An arginine on an exposed strand was the landmark of this site, with a glycine just before it and a run of isoleucines nearby. The target was a leucine-rich repeat domain-containing protein from Eggerthia catenaformis, possibly just one domain of it, and the binder was a minibinder of 63 residues.

The target sequence: MGTKAFTGESTIIGLRLADTITTVEENSFAENKNLKIFIAGKGLSELKNYSLYHSLELKEIYLNKDLRKIGAQSFVWCSSLEKVVIPGKTTDVHTAAFYNCSDMVNVYGVKGSSAEKAANYNKIPFREL

The starting design: MDRFSEPQRTSSGRLWRVRQRDDGTYVFEDIRDGERFGYVFPAAEVERGRIRTVDDAEAALRR

Predicted complex (target, then binder):
Amino acid sequence: MGTKAFTGESTIIGLRLADTITTVEENSFAENKNLKIFIAGKGLSELKNYSLYHSLELKEIYLNKDLRKIGAQSFVWCSSLEKVVIPGKTTDVHTAAFYNCSDMVNVYGVKGSSAEKAANYNKIPFREL
Amino acid sequence: MDRFSEPQRTSSGRLWRVRQRDDGTYVFEDIRDGERFGYVFPAAEVERGRIRTVDDAEAALRR
């Protein structure tokens, strides 16, 4: 079960983190090849570098207000990504978080935030929540 | 986790499958047709007994 080959796991299209998950590590969802929707819990503090790396089907990411940090290349090669919601005023978004991300992505966040700065640096449309 | 080796029905009637992921976290999958969502909990919360049953997981997500 734990480390077995991934027959059947491709059926999950959405994941929601319990409010008690605090960190998403590098490449945490490699097994979820059909993942389209990712929803953080309230207690998430950090998306580490490469955390959602290469999530090719991922379309929508909903993060929490208290998220402290989004690491470099967290969304690299998320080639289907359309929406990233970053509601935290003080979330520190690495400018490289969106490197080689989809052409379709929009960042939704707080005006003046690090999310807006990172979106603008990468020429990604920013929309105020 | 052996106590979750078979799918289990919540008091609300939803059928859930529980698997432990490679990073040690537990995913509680709602296997009702038309919904393909997994709910991820830290190992400590499941293994220390705060999340003992699928009903506990369902209640935790409503908070």
């Amino acid at each position: 079960m734990g480390t077995k080959a991934f027959t059947g796991e491709s059926t999950i299209i959405g994941l929601r983190l319990a409010d008690t998950i605090t960190t998403v590590e590098e490449n945490s969802f490699a097994e979820n090849k059909n993942l389209k929707i990712f929803i953080a819990g309230k207690g998430l503090s950090e998306l580490k570098n490469y955390s959602l790396y290469h999530s090719l089907e991922l379309k929508e990411i909903y993060l929490n207000k208290d998220l402290r940090k989004i690491g470099a290349q967290s969304f690299v090669w998320c080639s289907s990504l359309e929406k990233v919601v970053i509601p935290g005023k003080t979330t520190d978004v690495h400018t490289a978080a969106f490197y080689n991300c989809s052409d379709m992505v929009n960042v939704y966040g707080v005006k003046g935030s690090s999310a807006e700065k990172a979106a603008n640096y990468n020429k990604i449309p920013f929309r105020e929540l | 986790m052996d106590r979750f080796s078979e799918p289990q029905r919540t008091s609300s009637g939803r059928l859930w499958r529980v698997r432990q992921r490679d990073d040690g976290t537990y995913v509680f999958e709602d296997i009702r047709d038309g919904e393909r969502f997994g709910y991820v909990f830290p190992a400590a919360e499941v293994e220390r007994g705060r999340i003992r049953t699928v009903d506990d997981a369902e209640a935790a997500l409503r908070r």

Every structure and binding effect described here was computed, so however believable they seem, they remain predictions untested by measurement.

That arginine was the target's R16. Binder residues 36 to 40, mostly in the fourth strand, lay alongside it and formed backbone hydrogen bonds with target I13, G14, R16 and A18. At one end of this pairing, binder P42 and E45 met the target loop at T20 and I21. Off to the side, binder R21 reached target S28 and F29. Each mutant was built on the current lead, the best design up to that point, and compared with it.

## Mutant 1: G38Y

The first replacement, G38Y, made the binder far less likely to bind, by the model. Binder G38 sat in the middle of the paired strand, its backbone hydrogen-bonded to target G14 and R16. With tyrosine there, no reliable binding arrangement emerged. Glycine has no side chain to accommodate, so a large ring probably kept the strands from closing together.

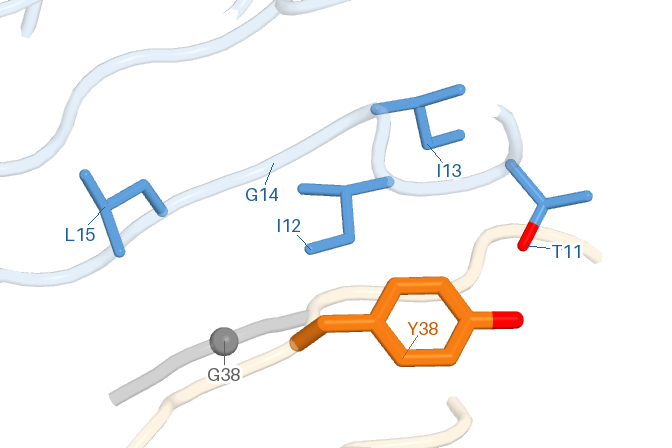
G38Y near target I12, I13, G14 and L15, with the old side chain in gray, the new one in orange and target residues in blue. Only one of the repeated predictions is pictured each time, with dashes for its possible hydrogen bonds; some don't hold up in repeat predictions, and the text doesn't count them.

## Mutant 2: F37Y

Next door, F37Y ranked higher and became the current lead. The phenylalanine had rested against target G14 and I37, while the tyrosine kept only G14. An aromatic ring can lie flat over a glycine, and the added hydroxyl may have suited a partly exposed position, but the contacts did not explain the gain.

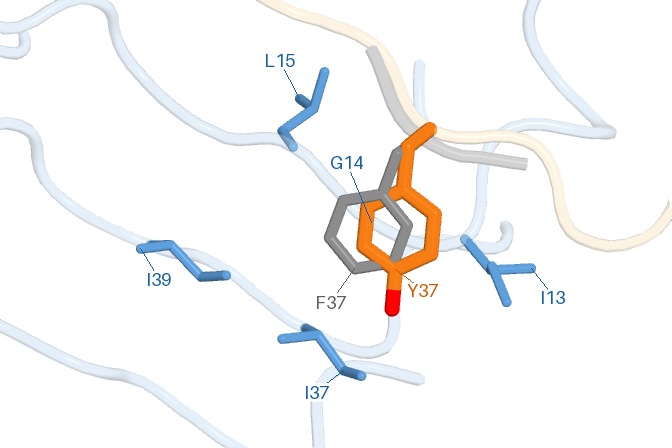
F37Y beside target I13, G14, L15, I37 and I39.

## Mutant 3: R36H

R36H, in the loop entering that strand, gave a poorer predicted binder. The arginine's backbone had bonded to target I13 and G14. Histidine kept the I13 bond, lost the one to G14 and leaned on target T11 and I12. The binder shifted, its R19 gaining a salt bridge to target E9 and its V40 a contact with target I21. These additions apparently did not make up for the frayed pairing.

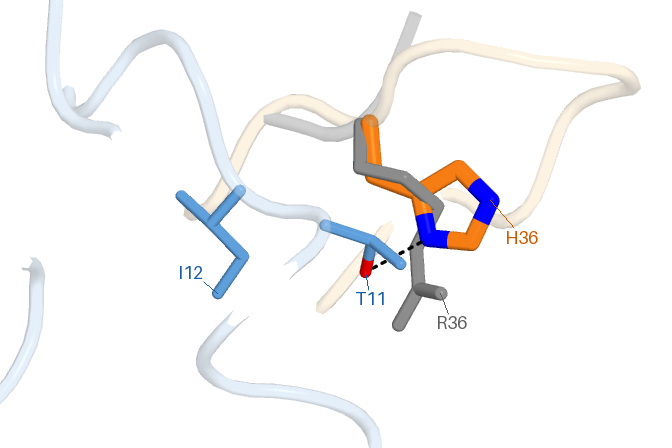
R36H with target T11 and I12.

## Mutant 4: S5T and E29V

Together, S5T and E29V were superior by the score and joined F37Y in the current lead. Binder position 5, in a loop, made no lasting target contact either way. In the third strand, E29 had lain against target I12, which the valine only grazed. Elsewhere, binder E35 gained a backbone hydrogen bond to target T11 and binder R36 settled against I13, though binder D22 came near the like-charged target E31. Removing a carboxylate from beside an isoleucine may have helped, but neither replacement was tested alone.

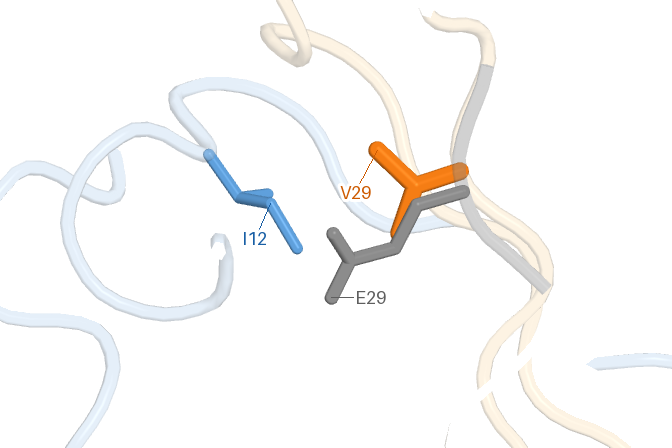
E29V next to target I12.

## Mutant 5: R21Y

R21Y, in the binder's second strand, ranked far lower. The arginine had formed salt bridges with target E9 and E31, donated a hydrogen bond to the backbone of S28 and lain against F29. Tyrosine gave all that up to rest on target A5 and F6. Binder L61 gained contact with target A18, while binder Y39 lost R16. A neutral ring seemed a poor match for this acidic patch.

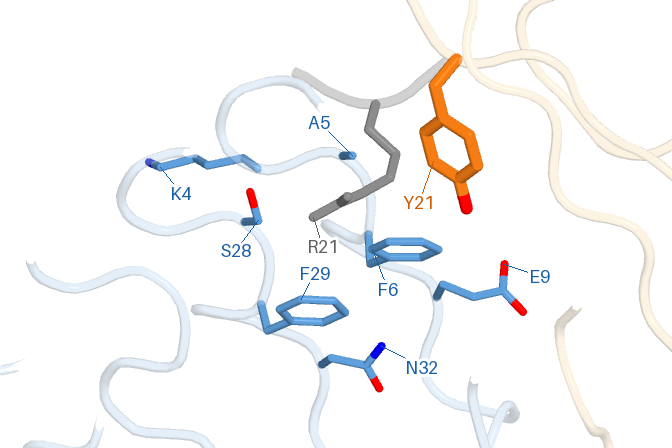
R21Y among target A5, F6, E9, S28 and F29.

## Mutant 6: R36K

The replacement R36K was predicted to be very harmful. Like the arginine, lysine bonded through its backbone to target I13 and G14 and touched I13 with its side chain. The contacts therefore offered no explanation, but keeping the positive charge was evidently not enough.

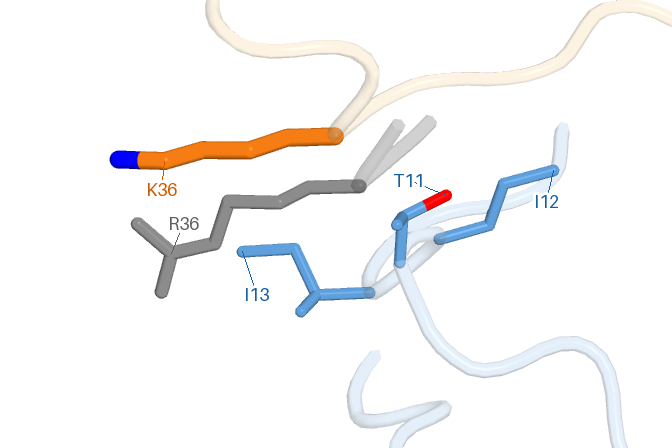
R36K alongside target T11, I12 and I13.

## Mutant 7: R19S and P42D

The pair R19S and P42D was far inferior by the score. In the binder's second strand, R19 had just brushed target G8, and serine made no persistent contact. Binder P42, in the loop after the paired strand, had sat against target T20 and I21, which aspartate hardly reached. Binder D22 also moved away from target E31. The lost proline contacts looked the likelier cause, though this mutant could not separate the replacements.

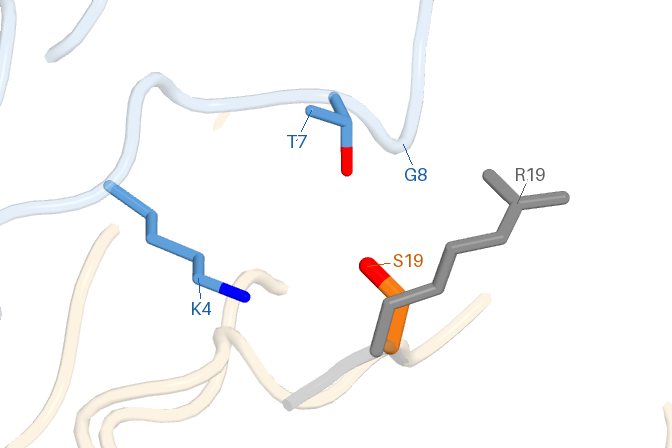
R19S near target K4, T7 and G8.

## Mutant 8: T25Q and R36I

With T25Q and R36I, the design was a much poorer predicted binder. In the binder's third strand, T25 had stayed clear of the target, and glutamine only skimmed target I21. Isoleucine at binder position 36 kept the backbone bonds to target I13 and G14 but lost the side-chain contact with I13. Given the earlier results at 36, suspicion fell there, without proof.

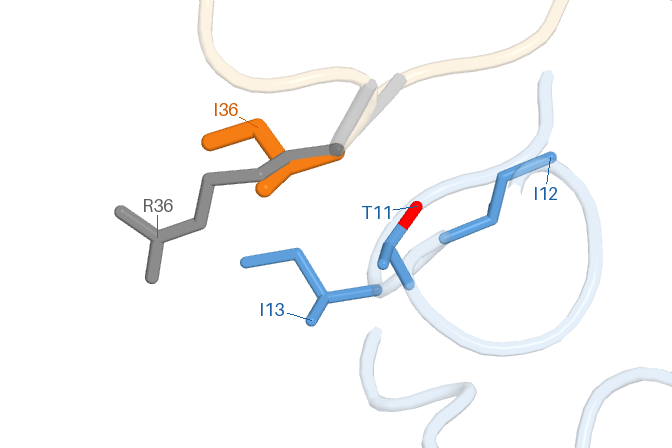
R36I with target T11, I12 and I13.

## Mutant 9: R63D

R63D, at the binder's C terminus, was predicted to be harmless, ranking about level, and the current lead stayed. Arginine had made glancing contact with target K42, and aspartate did the same with R16 and K42. An acid might have been expected to suit those basic residues, but it was probably too loosely placed to profit.

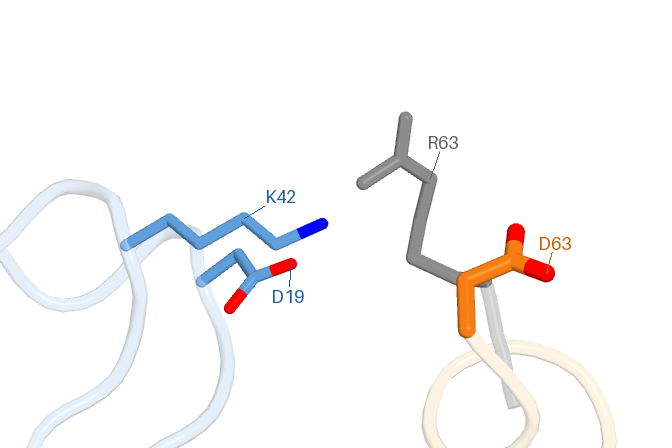
R63D near target D19 and K42.

## Mutant 10: R21L and R36H

Combining R21L with R36H left the design much less likely to bind, by the model, and without a dependable position on the target. Leucine could not supply binder R21's salt bridges to target E9 and E31 or its hydrogen bond to S28. Histidine at 36 had already disturbed the strand pairing in an earlier lead, so both replacements may have contributed.

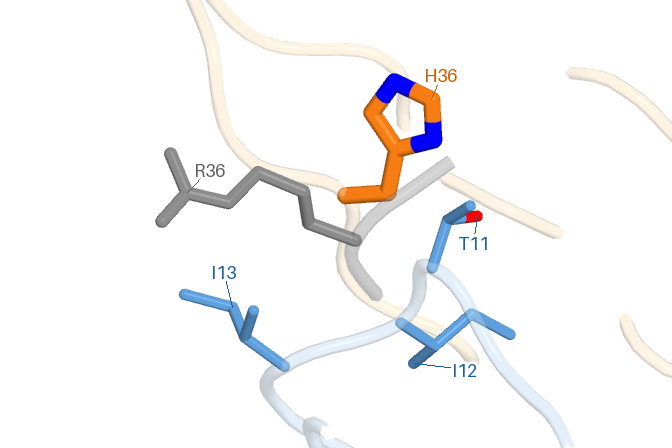
R36H beside target T11, I12 and I13.

## Mutant 11: G38A and R63K

G38A with R63K ranked far lower, and the model could not place the binder with confidence. Binder R63 had scarcely met target K42 and had tolerated a charge reversal, whereas binder G38 bonded to target G14 and R16 at the heart of the pairing. The inference, short of a separate test, was that even a methyl group was too much at 38.

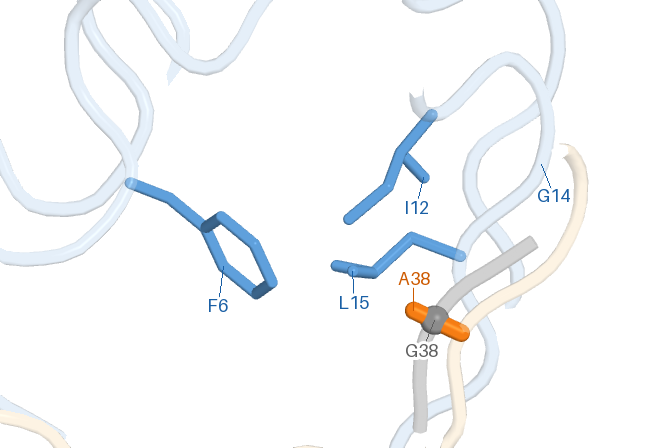
G38A near target F6, I12, G14 and L15.

## Mutant 12: P42D

On its own, P42D was far inferior by the score. The binder's proline had nestled against target T20 and I21, while aspartate kept only a faint touch on I21. Proline offers a nonpolar ring and stiffens a loop, and aspartate does neither. This replacement was thus enough for a large predicted loss without R19S.

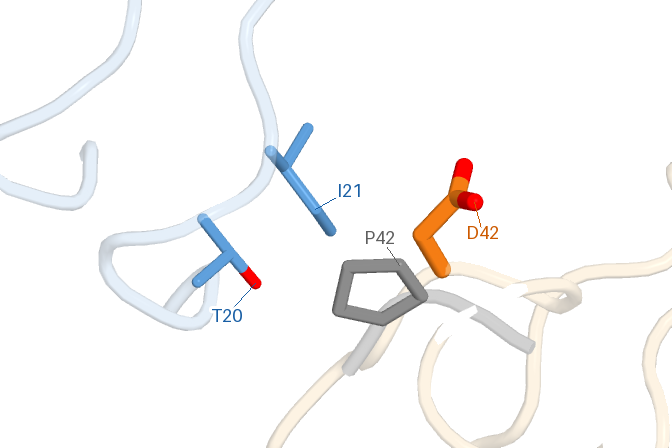
P42D with target T20 and I21.

## Mutant 13: G34T

G34T was predicted to be severely harmful, and no trustworthy complex emerged. Binder G34 had only grazed target T11, so lost contact hardly accounted for it. Glycine can adopt backbone angles that a branched threonine resists, and the loop leading into the paired strand may have needed them.

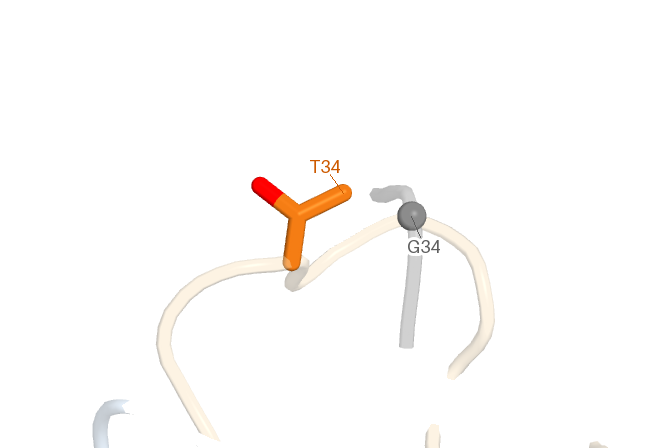
G34T, with the mutant laid onto the earlier design's pose and no target residue close enough to be drawn.

## Mutant 14: R63L

Back at the C terminus, R63L gave a better predicted binder and was carried forward as the current lead. A light touch on target K42 became an equally light one on target R16. Removing a positive charge near basic residues might have helped, yet aspartate had done that to no benefit. The contacts left this gain unexplained.

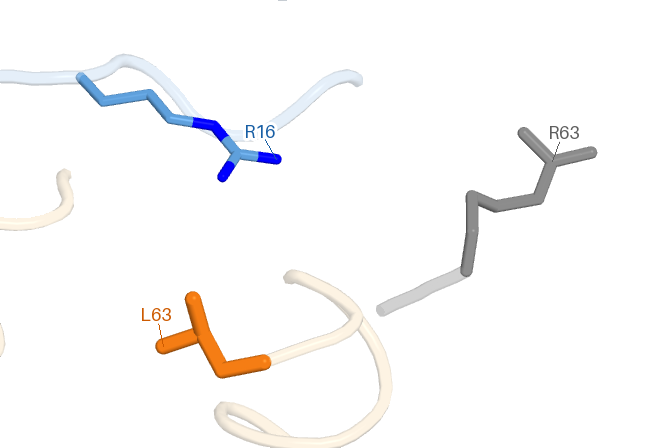
R63L near target R16, with the old binder laid onto the new pose.

## Mutant 15: R19W

R19W ranked much lower. In the current lead, binder R19 lay against target K4 and F6, whereas tryptophan contacted target I12 instead. Binder D23 gained a hydrogen bond to target S28 and binder D22 drew away from E31, but binder R21 lost its salt bridge to that glutamate. The bulky ring seemed to have unsettled its neighbors along the strand.

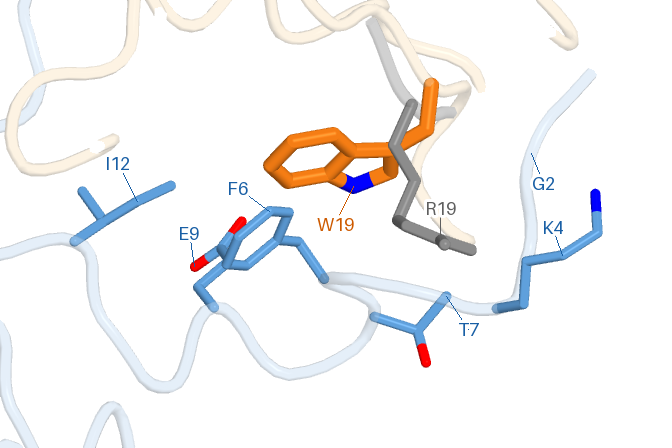
R19W among target K4, F6, E9 and I12.

## Mutant 16: Y39F and E45R

The mutant carrying Y39F and E45R was far less likely to bind, by the model, which found no convincing pose for it. Binder Y39 had lain against target R16, and binder E45, in the first helix, had touched and hydrogen-bonded to target T20. One replacement removed a hydroxyl, and the other swapped a hydrogen-bond acceptor for a positively charged donor. The second was chemically more drastic, but their effects could not be told apart.

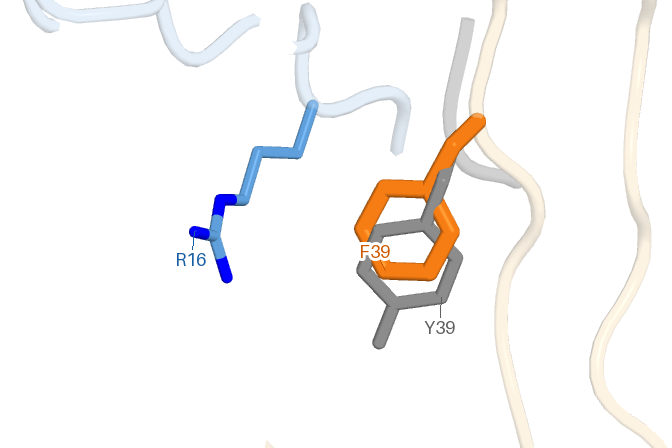
Y39F beside target R16, with the mutant laid onto the earlier design's pose.

## Mutant 17: V40A

V40A was inferior by the score. In the paired strand, alanine preserved the backbone bonds to target R16 and A18 but lost valine's contact with L17. Farther off, binder R21 let go of target F29 and E31. Valine favors strands and fills more nonpolar space, so it probably helped seat the binder in a way backbone bonds alone could not.

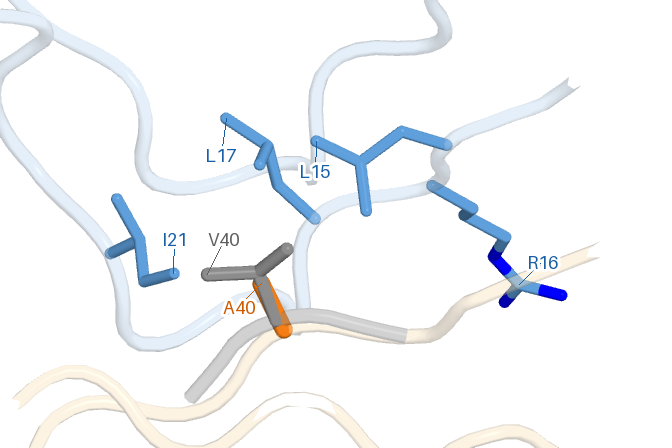
V40A with target L15, R16, L17 and I21.

## Mutant 18: R17Y and F41Y

R17Y and F41Y together made a far poorer predicted binder. In the binder's second strand, R17 had rested on target F6, while its tyrosine substitute just brushed T11. At binder position 41, either ring touched target A18. The binder shifted, its R21 meeting target F6, its D23 bonding to S28 and its E35 touching I13. Meanwhile, binder R21 and D22 parted from target E31, and E35 lost its bond to T11. The contacts changed more at 17, but the blame could not be assigned.

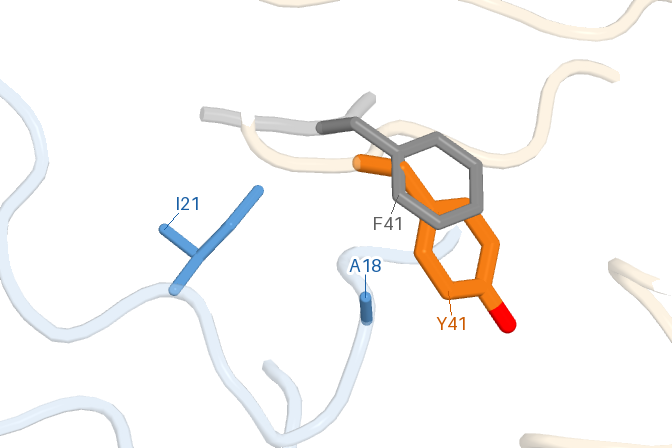
F41Y next to target A18 and I21.

## Mutant 19: R21K

R21K was predicted to be strongly harmful. Lysine kept the salt bridge to target E31 and added a hydrogen bond to N32, but lost arginine's hold on the S28 backbone and on F29. Charge alone seemed insufficient, since arginine's flat, many-donor tip could serve an acid, a carbonyl and an aromatic ring at once.

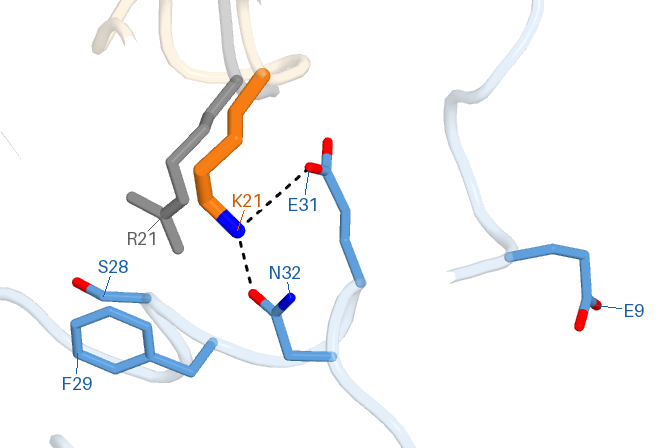
R21K among target E9, S28, F29, E31 and N32.

## What the target asked of a binder

The best design overall was mutant 14, carrying S5T, E29V, F37Y and R63L. It ranked far higher than the start, and its interface was predicted with confidence.

Its sequence: MDRFTEPQRTSSGRLWRVRQRDDGTYVFVDIRDGERYGYVFPAAEVERGRIRTVDDAEAALRL

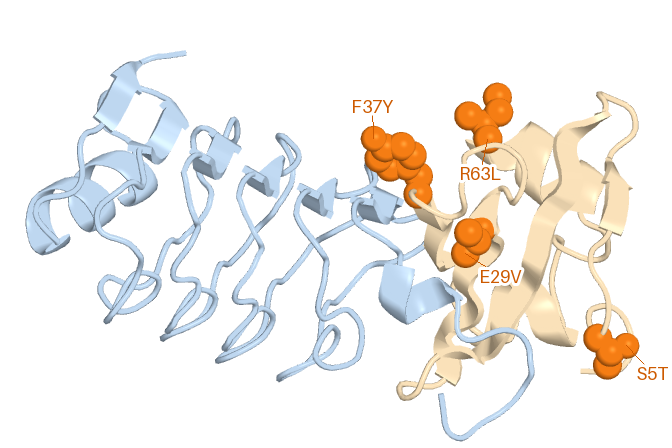
The whole final complex, with the target in pale blue, the binder in pale orange and side chains that differ from the start as orange spheres.

The predictions favored a binder strand paired backbone to backbone with the target from I13 to A18. Along the binder, that meant glycine at 38, tyrosine at 37 over target G14 and valine at 40 against target L17. Glycine at 34 and arginine at 36 led into the strand, and proline at 42 covered target T20 and I21. Binder Y39, F41 and E45 met target R16, A18 and T20, though none was changed alone.

The second anchor was the binder's arginine at 21, engaging target S28, F29 and E31, with the arginines at 17 and 19 lying against target F6. Around the edges, the predictions favored leucine at 63 and the combination of threonine at 5 with valine at 29, for reasons that remained uncertain.

The things to avoid, by the model, were added bulk at binder positions 34 and 38, an aromatic ring at 19 or 21, a smaller side chain at 40 and an acid at 42. So was treating lysine as a stand-in for arginine, which carried a large predicted cost at both 21 and 36.